Designing a minibinder against RNA polymerase sigma-70 factor, ECF subfamily

Target sequence: MYTELTDIELLERIKCDDIPAFEALYHRMWEKLFLFAQSRLKSKADAEDVVQQVFMNIWEQRSVKNITGSLSSYLFTAVRYEVIDQLAAMLKDQQKLVHVEAHILPGFNQTLENLLAKEMDKEISEHIQHMPEQMQRIFRLSREEQLSPKEIAKTLAITEKTVRNQLSIAVSNLRPLVKESLVLLLILHS

Starting binder: MKSFSSRLVEFMREQFQIYVYFVRIIKKKPDDDDDDDDDDEEEKRQILLQIAQIFIDDVADFL

A model of the two together, with the target as the first chain:
Amino acid sequence: MYTELTDIELLERIKCDDIPAFEALYHRMWEKLFLFAQSRLKSKADAEDVVQQVFMNIWEQRSVKNITGSLSSYLFTAVRYEVIDQLAAMLKDQQKLVHVEAHILPGFNQTLENLLAKEMDKEISEHIQHMPEQMQRIFRLSREEQLSPKEIAKTLAITEKTVRNQLSIAVSNLRPLVKESLVLLLILHS
Amino acid sequence: MKSFSSRLVEFMREQFQIYVYFVRIIKKKPDDDDDDDDDDEEEKRQILLQIAQIFIDDVADFL
């Protein structure tokens, strides 16, 4: 019953103190958020604490918080903030969470950021364009048309294993290029 | 409809703002009065490096 409710329907019930709705949301999202947090913290216990804190905050602020976009996107963002906040708390006995919704951040050098963003866009686009033709087609169906590996396999009349292998290779080739661009951005920002 | 590379860059900009925000907060934290200043500065530097890595991993995982 609760498993069939949309994220928005669950949130509306949670605003009315519906504990079963809160539990349904928790069980729906917990594993995904936990794995995300664990990959950043390298500690199972710390990742559990982060996810639990995020859900406690949702419950405590349920009557005043308005989530206008994707709940999934909001939850991943909240976990990301909590992960960083927990790392910052390791510096001395910090008691204060720095929590900000929809943050208004002071502008970084907009001209430099725009230039670096354009160069990254160009480099990634060119790399995709120069992929082997089948790999490029599989990648675009997955990332631009949002087809599952099973759907891509059916569309192209190939095995799902081939689709997954090609996507894995494509991501593996793009990842270092993305990381190099980000390192440059971090260096130039400092 | 935006290309994948354009969506990736937009996501990167969002994560970068979060990174910048936390770097500013961490650099403002008082660390002069607690312990050995060299140890505090190294610990702060290690945390900042970890947050930078989180930014990199977050954008790379968009792939």

All structures and binding outcomes described here are computed by a model rather than measured.

1. p.Ser6Lys/p.Met12Phe/p.Phe16Ile/p.Ile54Trp scores far below the starting design, which remains the baseline. In the binder's first helix, Phe16 lies against target Phe108, Leu185 and His189, whereas the smaller isoleucine reaches only Leu185. Binder Phe12 adds target Ser181, Trp54 adds target Val83 and Leu87, and position 6 stays peripheral. Lost aromatic packing may outweigh these additions, although the new bulk could also be unwelcome.

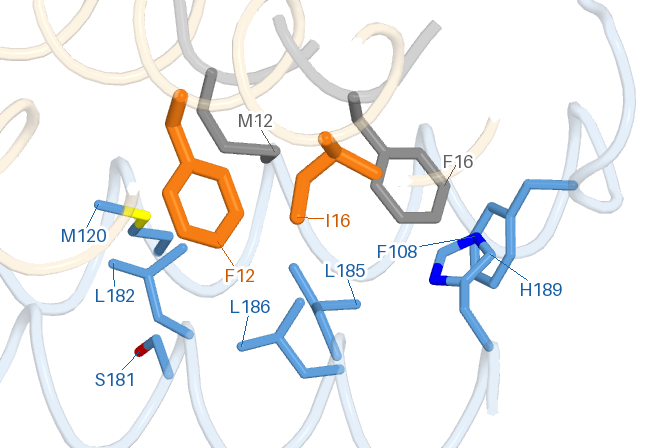
Close-up of p.Met12Phe/p.Phe16Ile, with old side chains gray, new ones orange, and target Phe108, Met120, Leu185 and His189 blue. Here and below, any dashes link polar atoms that lie close in one sampled model; the discussion ignores those that don't recur across predictions.

2. p.Ile18Asn/p.Ile26Val/p.Lys29Trp/p.Asp34Glu leaves predicted affinity about unchanged and is not kept. Binder Asn18 only grazes target Tyr81, and Val26 keeps target Leu91 but loses Ala88. In the binder's loop, Trp29 trades a hydrogen bond to the Ala88 backbone for packing against target Leu91, Asp93 and Leu97, while Glu34 has no stable partner. Either this region is tolerant or the changes cancel.

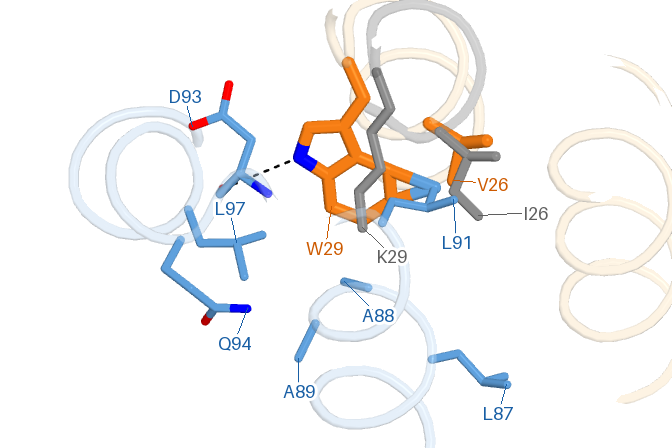
The p.Lys29Trp/p.Ile26Val sites beside target Ala88, Leu91, Asp93 and Leu97.

3. p.Phe4Tyr/p.Arg7Lys/p.Gln17Pro/p.Phe22Leu is predicted to weaken binding greatly. The variant cannot be placed reliably, so only the old contacts are known. Binder Phe4 nestles against target Phe139, Arg143 and Glu144, Arg7 bonds to the Arg143 backbone, and Phe22 covers target Tyr81 and Ile84. Proline at binder position 17, beside target Leu105, could disrupt the first helix, but no single cause is isolated.

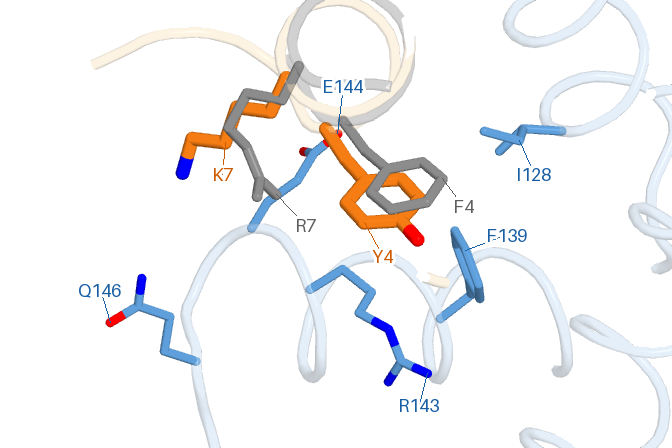
The p.Phe4Tyr/p.Arg7Lys sites with target Phe139, Arg143 and Glu144.

4. p.Arg13Asn/p.Tyr19Phe/p.Tyr21Phe/p.Pro30Asp is inferior to the baseline by the score. Binder Arg13 rests on target Glu113 and hydrogen-bonds to Asn114; the shorter asparagine scarcely reaches Glu113. Binder Phe19 retains target Leu186 and adds Ser190, Phe21 exchanges target Leu105 for Val98 and His103, and Asp30 makes no lasting contact. Losing arginine's reach or a tyrosine hydroxyl could account for the decline.

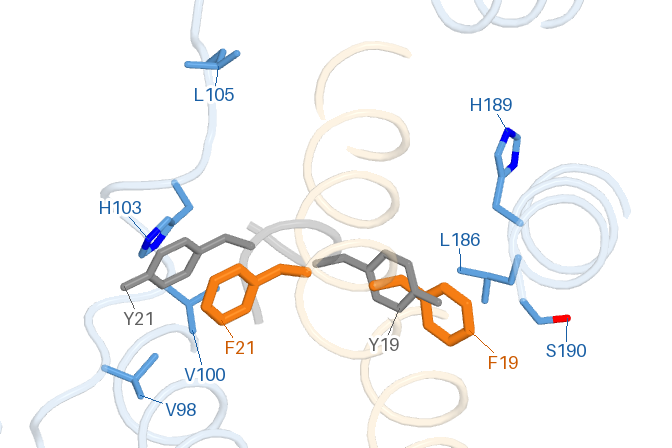
The p.Tyr21Phe/p.Tyr19Phe sites among target Val98, Val100, His103, Leu186 and Ser190.

5. With p.Phe4Arg/p.Lys29Ser, predicted affinity decreases sharply, and no dependable binding arrangement emerges. Binder Lys29 gives up its hydrogen bond in trial 2 without net cost, so suspicion falls on Phe4. A flexible, charged arginine is probably a poor substitute for a ring lying against target Phe139, especially with the target's positive Arg143 alongside.

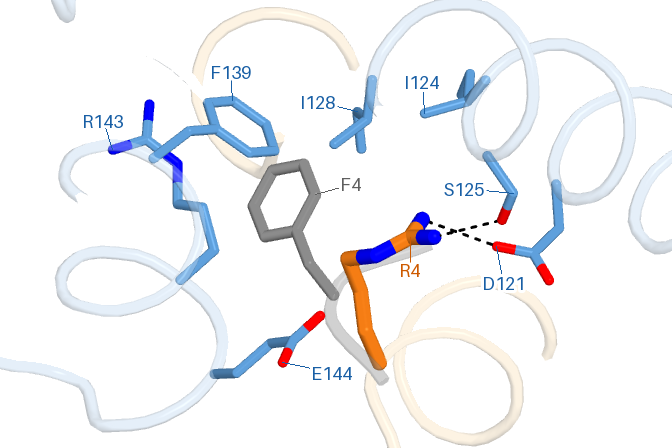
The p.Phe4Arg site with target Ile128, Phe139, Arg143 and Glu144.

6. p.Asp57Glu/p.Leu63Ile is predicted to strengthen binding and becomes the baseline. In the binder's second helix, Asp57 only brushes target Arg40 and Lys179, but glutamate, one methylene longer, forms salt bridges with target Arg175 and Lys179. The binder's terminal Ile63 preserves leucine's packing against target Val171, Leu174, Arg175 and Val178, and its backbone hydrogen bond to Arg143. The new charge pairs are the likelier explanation, though neither mutation is tested alone.

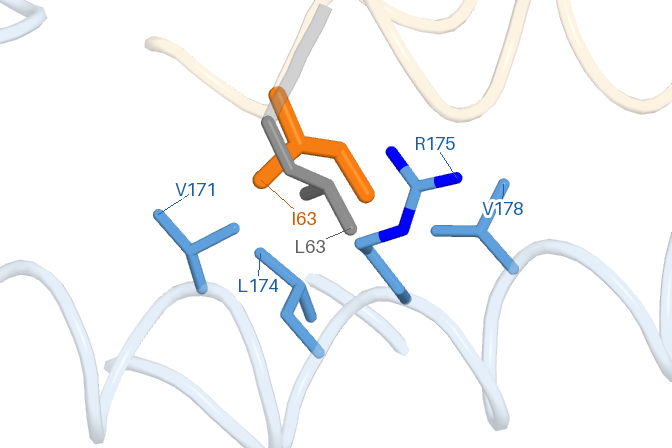
The p.Leu63Ile site against target Val171, Leu174, Arg175 and Val178.

7. p.Arg13Lys/p.Phe22Asn/p.Ile25Lys/p.Asp58Lys scores about level with the baseline and is not adopted. The binder shifts, and its Lys13 lacks arginine's hydrogen bonds to target Asn109 and Asn114. Binder positions 22, 25 and 58 disengage, sacrificing Phe22's packing on target Ile84, Ala88 and Leu97 and Asp58's salt bridges to target Arg40 and Arg80. Binder Leu49 picks up target Lys92, but the contacts do not explain why such losses cost so little.

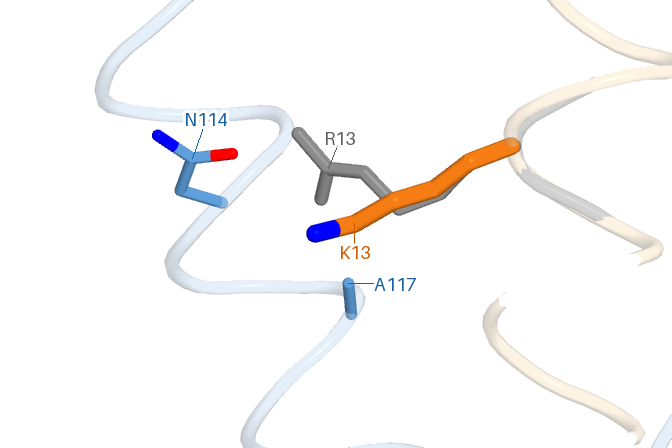
The p.Arg13Lys site near target Asn114 and Ala117, with the old binder superposed on the new pose.

8. p.Arg13Asn/p.Lys29Ile/p.Gln50Val/p.Asp58Gln scores far below the baseline. The binder moves, bringing its Ile29 onto target Arg40 and its Gln58 to the backbone of target Leu91. Binder Asn13 loses arginine's hydrogen bonds, Val50 leaves target Leu87, and Glu57 loses its bridge to target Arg175. Since trial 7 tolerates removing Asp58, the wider rearrangement seems a better explanation than that lost charge alone.

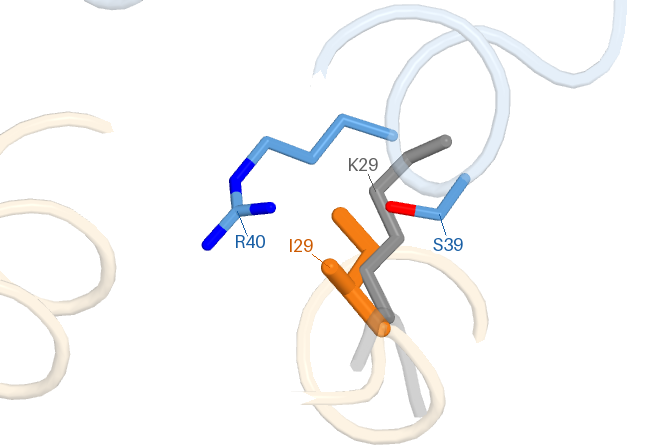
The p.Lys29Ile site near target Ser39 and Arg40, with the old binder superposed on the new pose.

9. p.Glu10Asp/p.Lys29Ile makes no appreciable difference to the score, and the baseline stands. Binder position 10 has no persistent partner with either acid, while Ile29 keeps target Leu91 and adds Lys92. This suggests that Ile29 by itself is not responsible for the drop in trial 8.

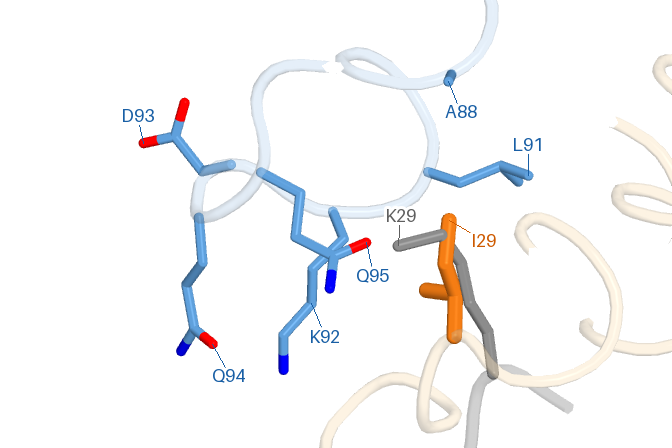
The p.Lys29Ile site beside target Ala88, Leu91 and Lys92.

10. p.Lys2Pro/p.Tyr19Phe is predicted to weaken binding substantially. Binder Pro2 merely skims target Glu144, and Phe19 sits against target Leu186 as tyrosine does. Elsewhere, binder Phe4, Ser5 and Met12 lose packing against target Glu144, Ser125 and Leu185, respectively, while other contacts form. The mutated residues' own contacts do not account for so large an effect.

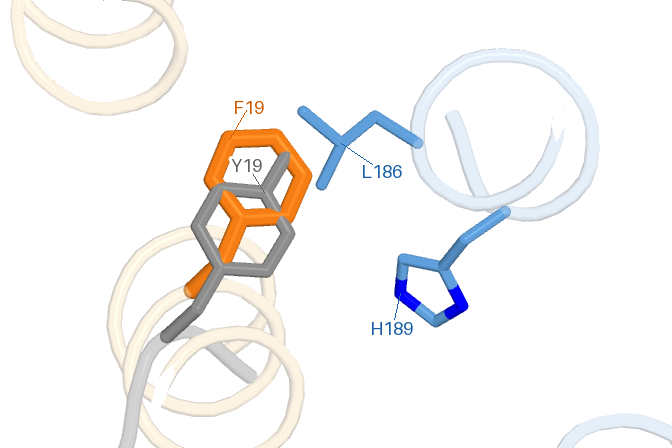
The p.Tyr19Phe site with target Leu186 and His189.

11. With p.Met1Ser/p.Arg7Gln/p.Val20Lys/p.Ala60Leu, predicted affinity increases, and all four mutations enter the baseline. Binder Ser1 hydrogen-bonds to target Glu145 and the Glu144 backbone, where methionine has no stable contact. Binder Gln7 preserves the bond to target Arg143's backbone, and Lys20, unlike valine, forms a salt bridge with target Glu113 and lies along His189. Binder Leu60 extends alanine's packing from target Lys179 to Arg175 and Val178, keeping its backbone bond to Arg175. Better polar pairing and fuller hydrophobic packing may both contribute.

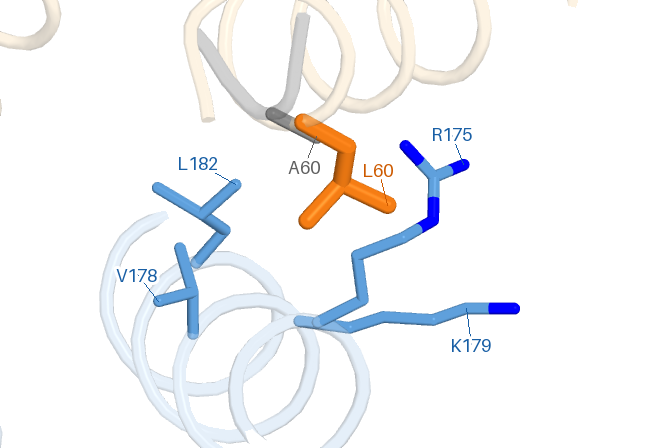
The p.Ala60Leu site against target Arg175, Val178, Lys179 and Leu182.

12. p.Lys2Pro/p.Lys27Arg is roughly equivalent by the score and is not retained. Binder position 2 only grazes target Glu144 either way, and position 27 stays out of the interface. Tolerance of Pro2 here points toward the lost Tyr19 hydroxyl as the problem in trial 10, consistent with trial 4, although the baselines differ.

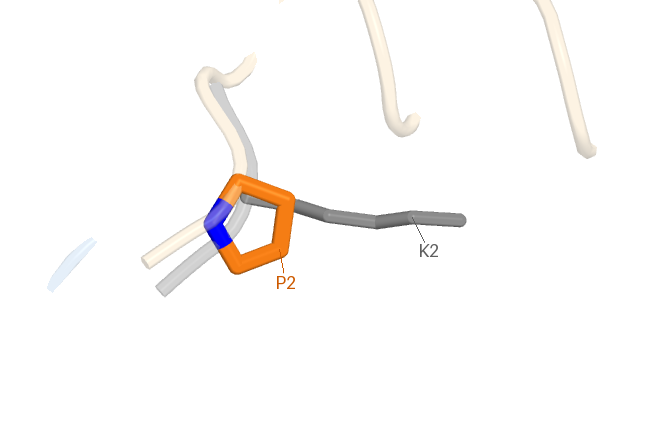
The p.Lys2Pro site, with no target residue near enough to draw.

13. p.Ser1Lys/p.Arg13Tyr/p.Gln15Tyr/p.Ile25Glu scores below the baseline. Binder Tyr13 touches target Glu113 but lacks arginine's salt bridge to it and hydrogen bond to Asn114. Binder Tyr15 likewise replaces a hydrogen bond to target Arg80 with packing. Binder Glu25 largely withdraws from the target's hydrophobic Leu91, and Lys1 swaps serine's hydrogen bonds for a salt bridge to target Glu145. Aromatic bulk may be poor compensation for specific bonds to these polar partners.

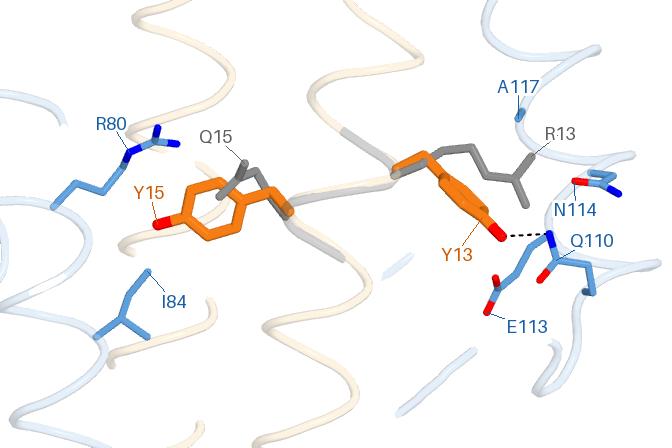
The p.Arg13Tyr/p.Gln15Tyr sites with target Arg80, Glu113 and Asn114.

14. p.Val23Leu/p.Asp58Pro/p.Leu60Glu/p.Ile63Leu is markedly inferior by the score. The binder shifts, and its Pro58 forfeits the salt bridges to target Arg40 and Arg80 while probably straining the second helix. Binder Glu60 loses target Val178, Lys179 and the backbone bond to Arg175, Leu63 loses target Val171, and Leu23 settles against target His189. Leucine at 63 is accommodated in the starting design, making Pro58 and Glu60 the stronger suspects.

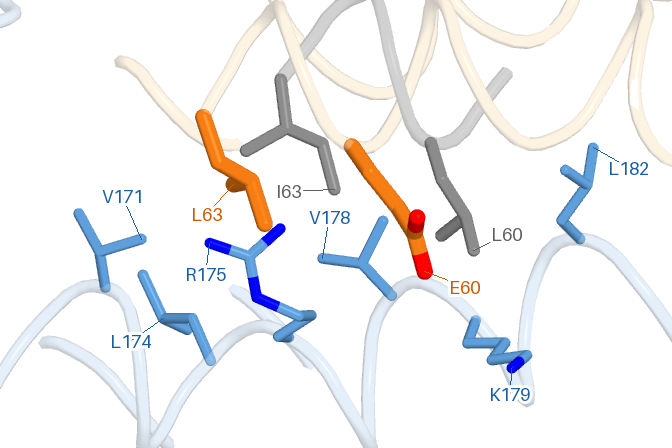
The p.Ile63Leu/p.Leu60Glu sites along target Val171, Arg175, Val178 and Lys179.

15. For p.Gln15Phe/p.Ile63His, predicted affinity decreases steeply, and the binder's placement becomes uncertain. Phenylalanine cannot reproduce the side-chain hydrogen bonding of binder Gln15, whose partner is target Arg80. Histidine brings a polar ring to the largely aliphatic patch of target Val171, Leu174 and Val178. Either mismatch could matter.

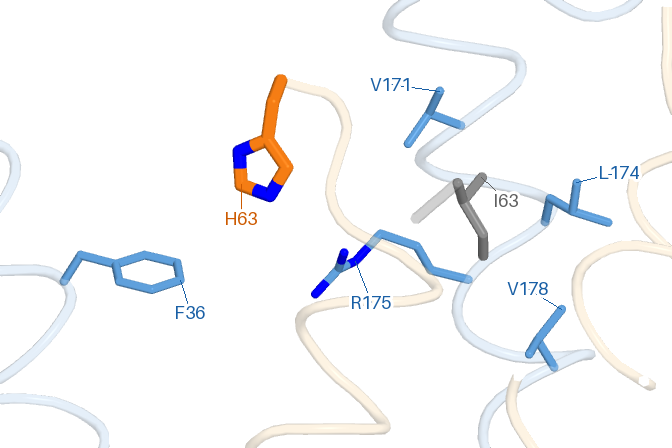
The p.Ile63His site near target Val171, Leu174 and Val178, with the variant superposed on the earlier design's pose.

16. p.Phe16Met/p.Leu60Pro scores far below the baseline. Binder Met16 keeps target Leu185 and His189 and exchanges Glu113 for Leu186. Binder Pro60 retains leucine's packing partners and adds target Leu182, but loses the backbone hydrogen bond to Arg175. Distortion of the helix is plausible, as is a cost for removing the Phe16 ring, echoing trial 1.

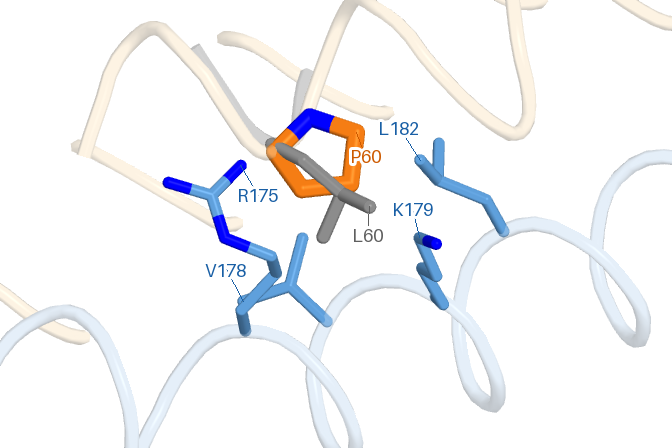
The p.Leu60Pro site with target Arg175, Val178, Lys179 and Leu182.

17. p.Ser3Pro/p.Met12Thr leaves predicted binding essentially unchanged and is not carried forward. Binder position 3 lies outside the helix and only brushes target Glu144 in either form. The shorter Thr12 keeps target Met120 but loses Leu185, suggesting that methionine's full reach is dispensable.

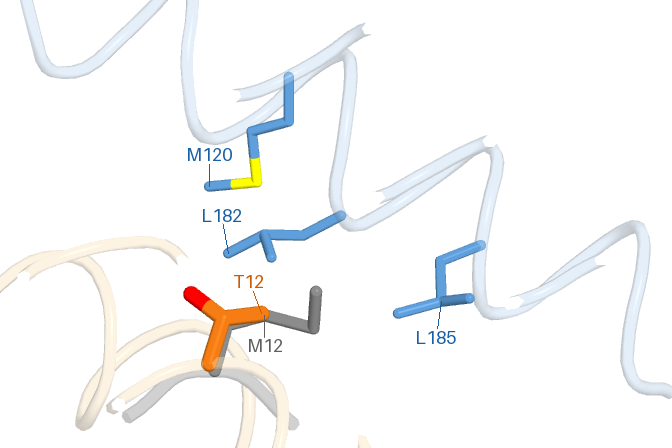
The p.Met12Thr site beside target Met120, Leu182 and Leu185.

The best design is the baseline from trial 11, which scores above the start and has a confidently predicted interface. It carries p.Met1Ser/p.Arg7Gln/p.Val20Lys/p.Asp57Glu/p.Ala60Leu/p.Leu63Ile.

Final binder: SKSFSSQLVEFMREQFQIYKYFVRIIKKKPDDDDDDDDDDEEEKRQILLQIAQIFIEDVLDFI

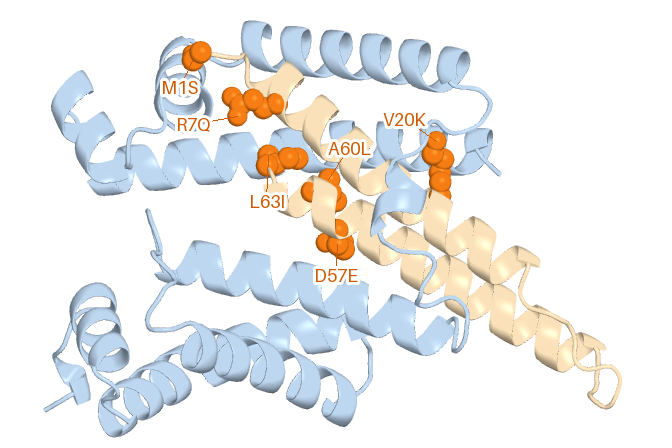
The whole final complex, with the target pale blue, the binder pale orange and side chains that differ from the start as orange spheres.

The predictions favor hydrophobic packing from both binder helices, though combined mutations make each positional preference an inference. The first helix offers Phe4 to target Ile128 and Phe139, Leu8 and Val9 to target Met120, Phe16 to target Leu185 and His189, and Tyr19 to target Leu186. From the second helix onward, binder Phe55, Ile56 and Val59 cover target Leu182, while aliphatic side chains at 60 and 63 flank target Val178.

Around this core, they favor polar groups that reach charged partners: binder Ser1 for target Glu145, Arg13 and Lys20 for target Glu113, Gln15 for target Arg80, and Asp61 for target Arg40 and Arg175. Binder Glu57 accompanies an improvement, although its salt bridges are not among the final contacts. Binder positions 10, 12, 22 and 29 accept some substitutions, and even Asp58 can be replaced in one combination. The changes to avoid in the binder are prolines within the helices, replacement of Phe4 or Phe16, removal of the Tyr19 hydroxyl, and polar side chains at 60 or 63.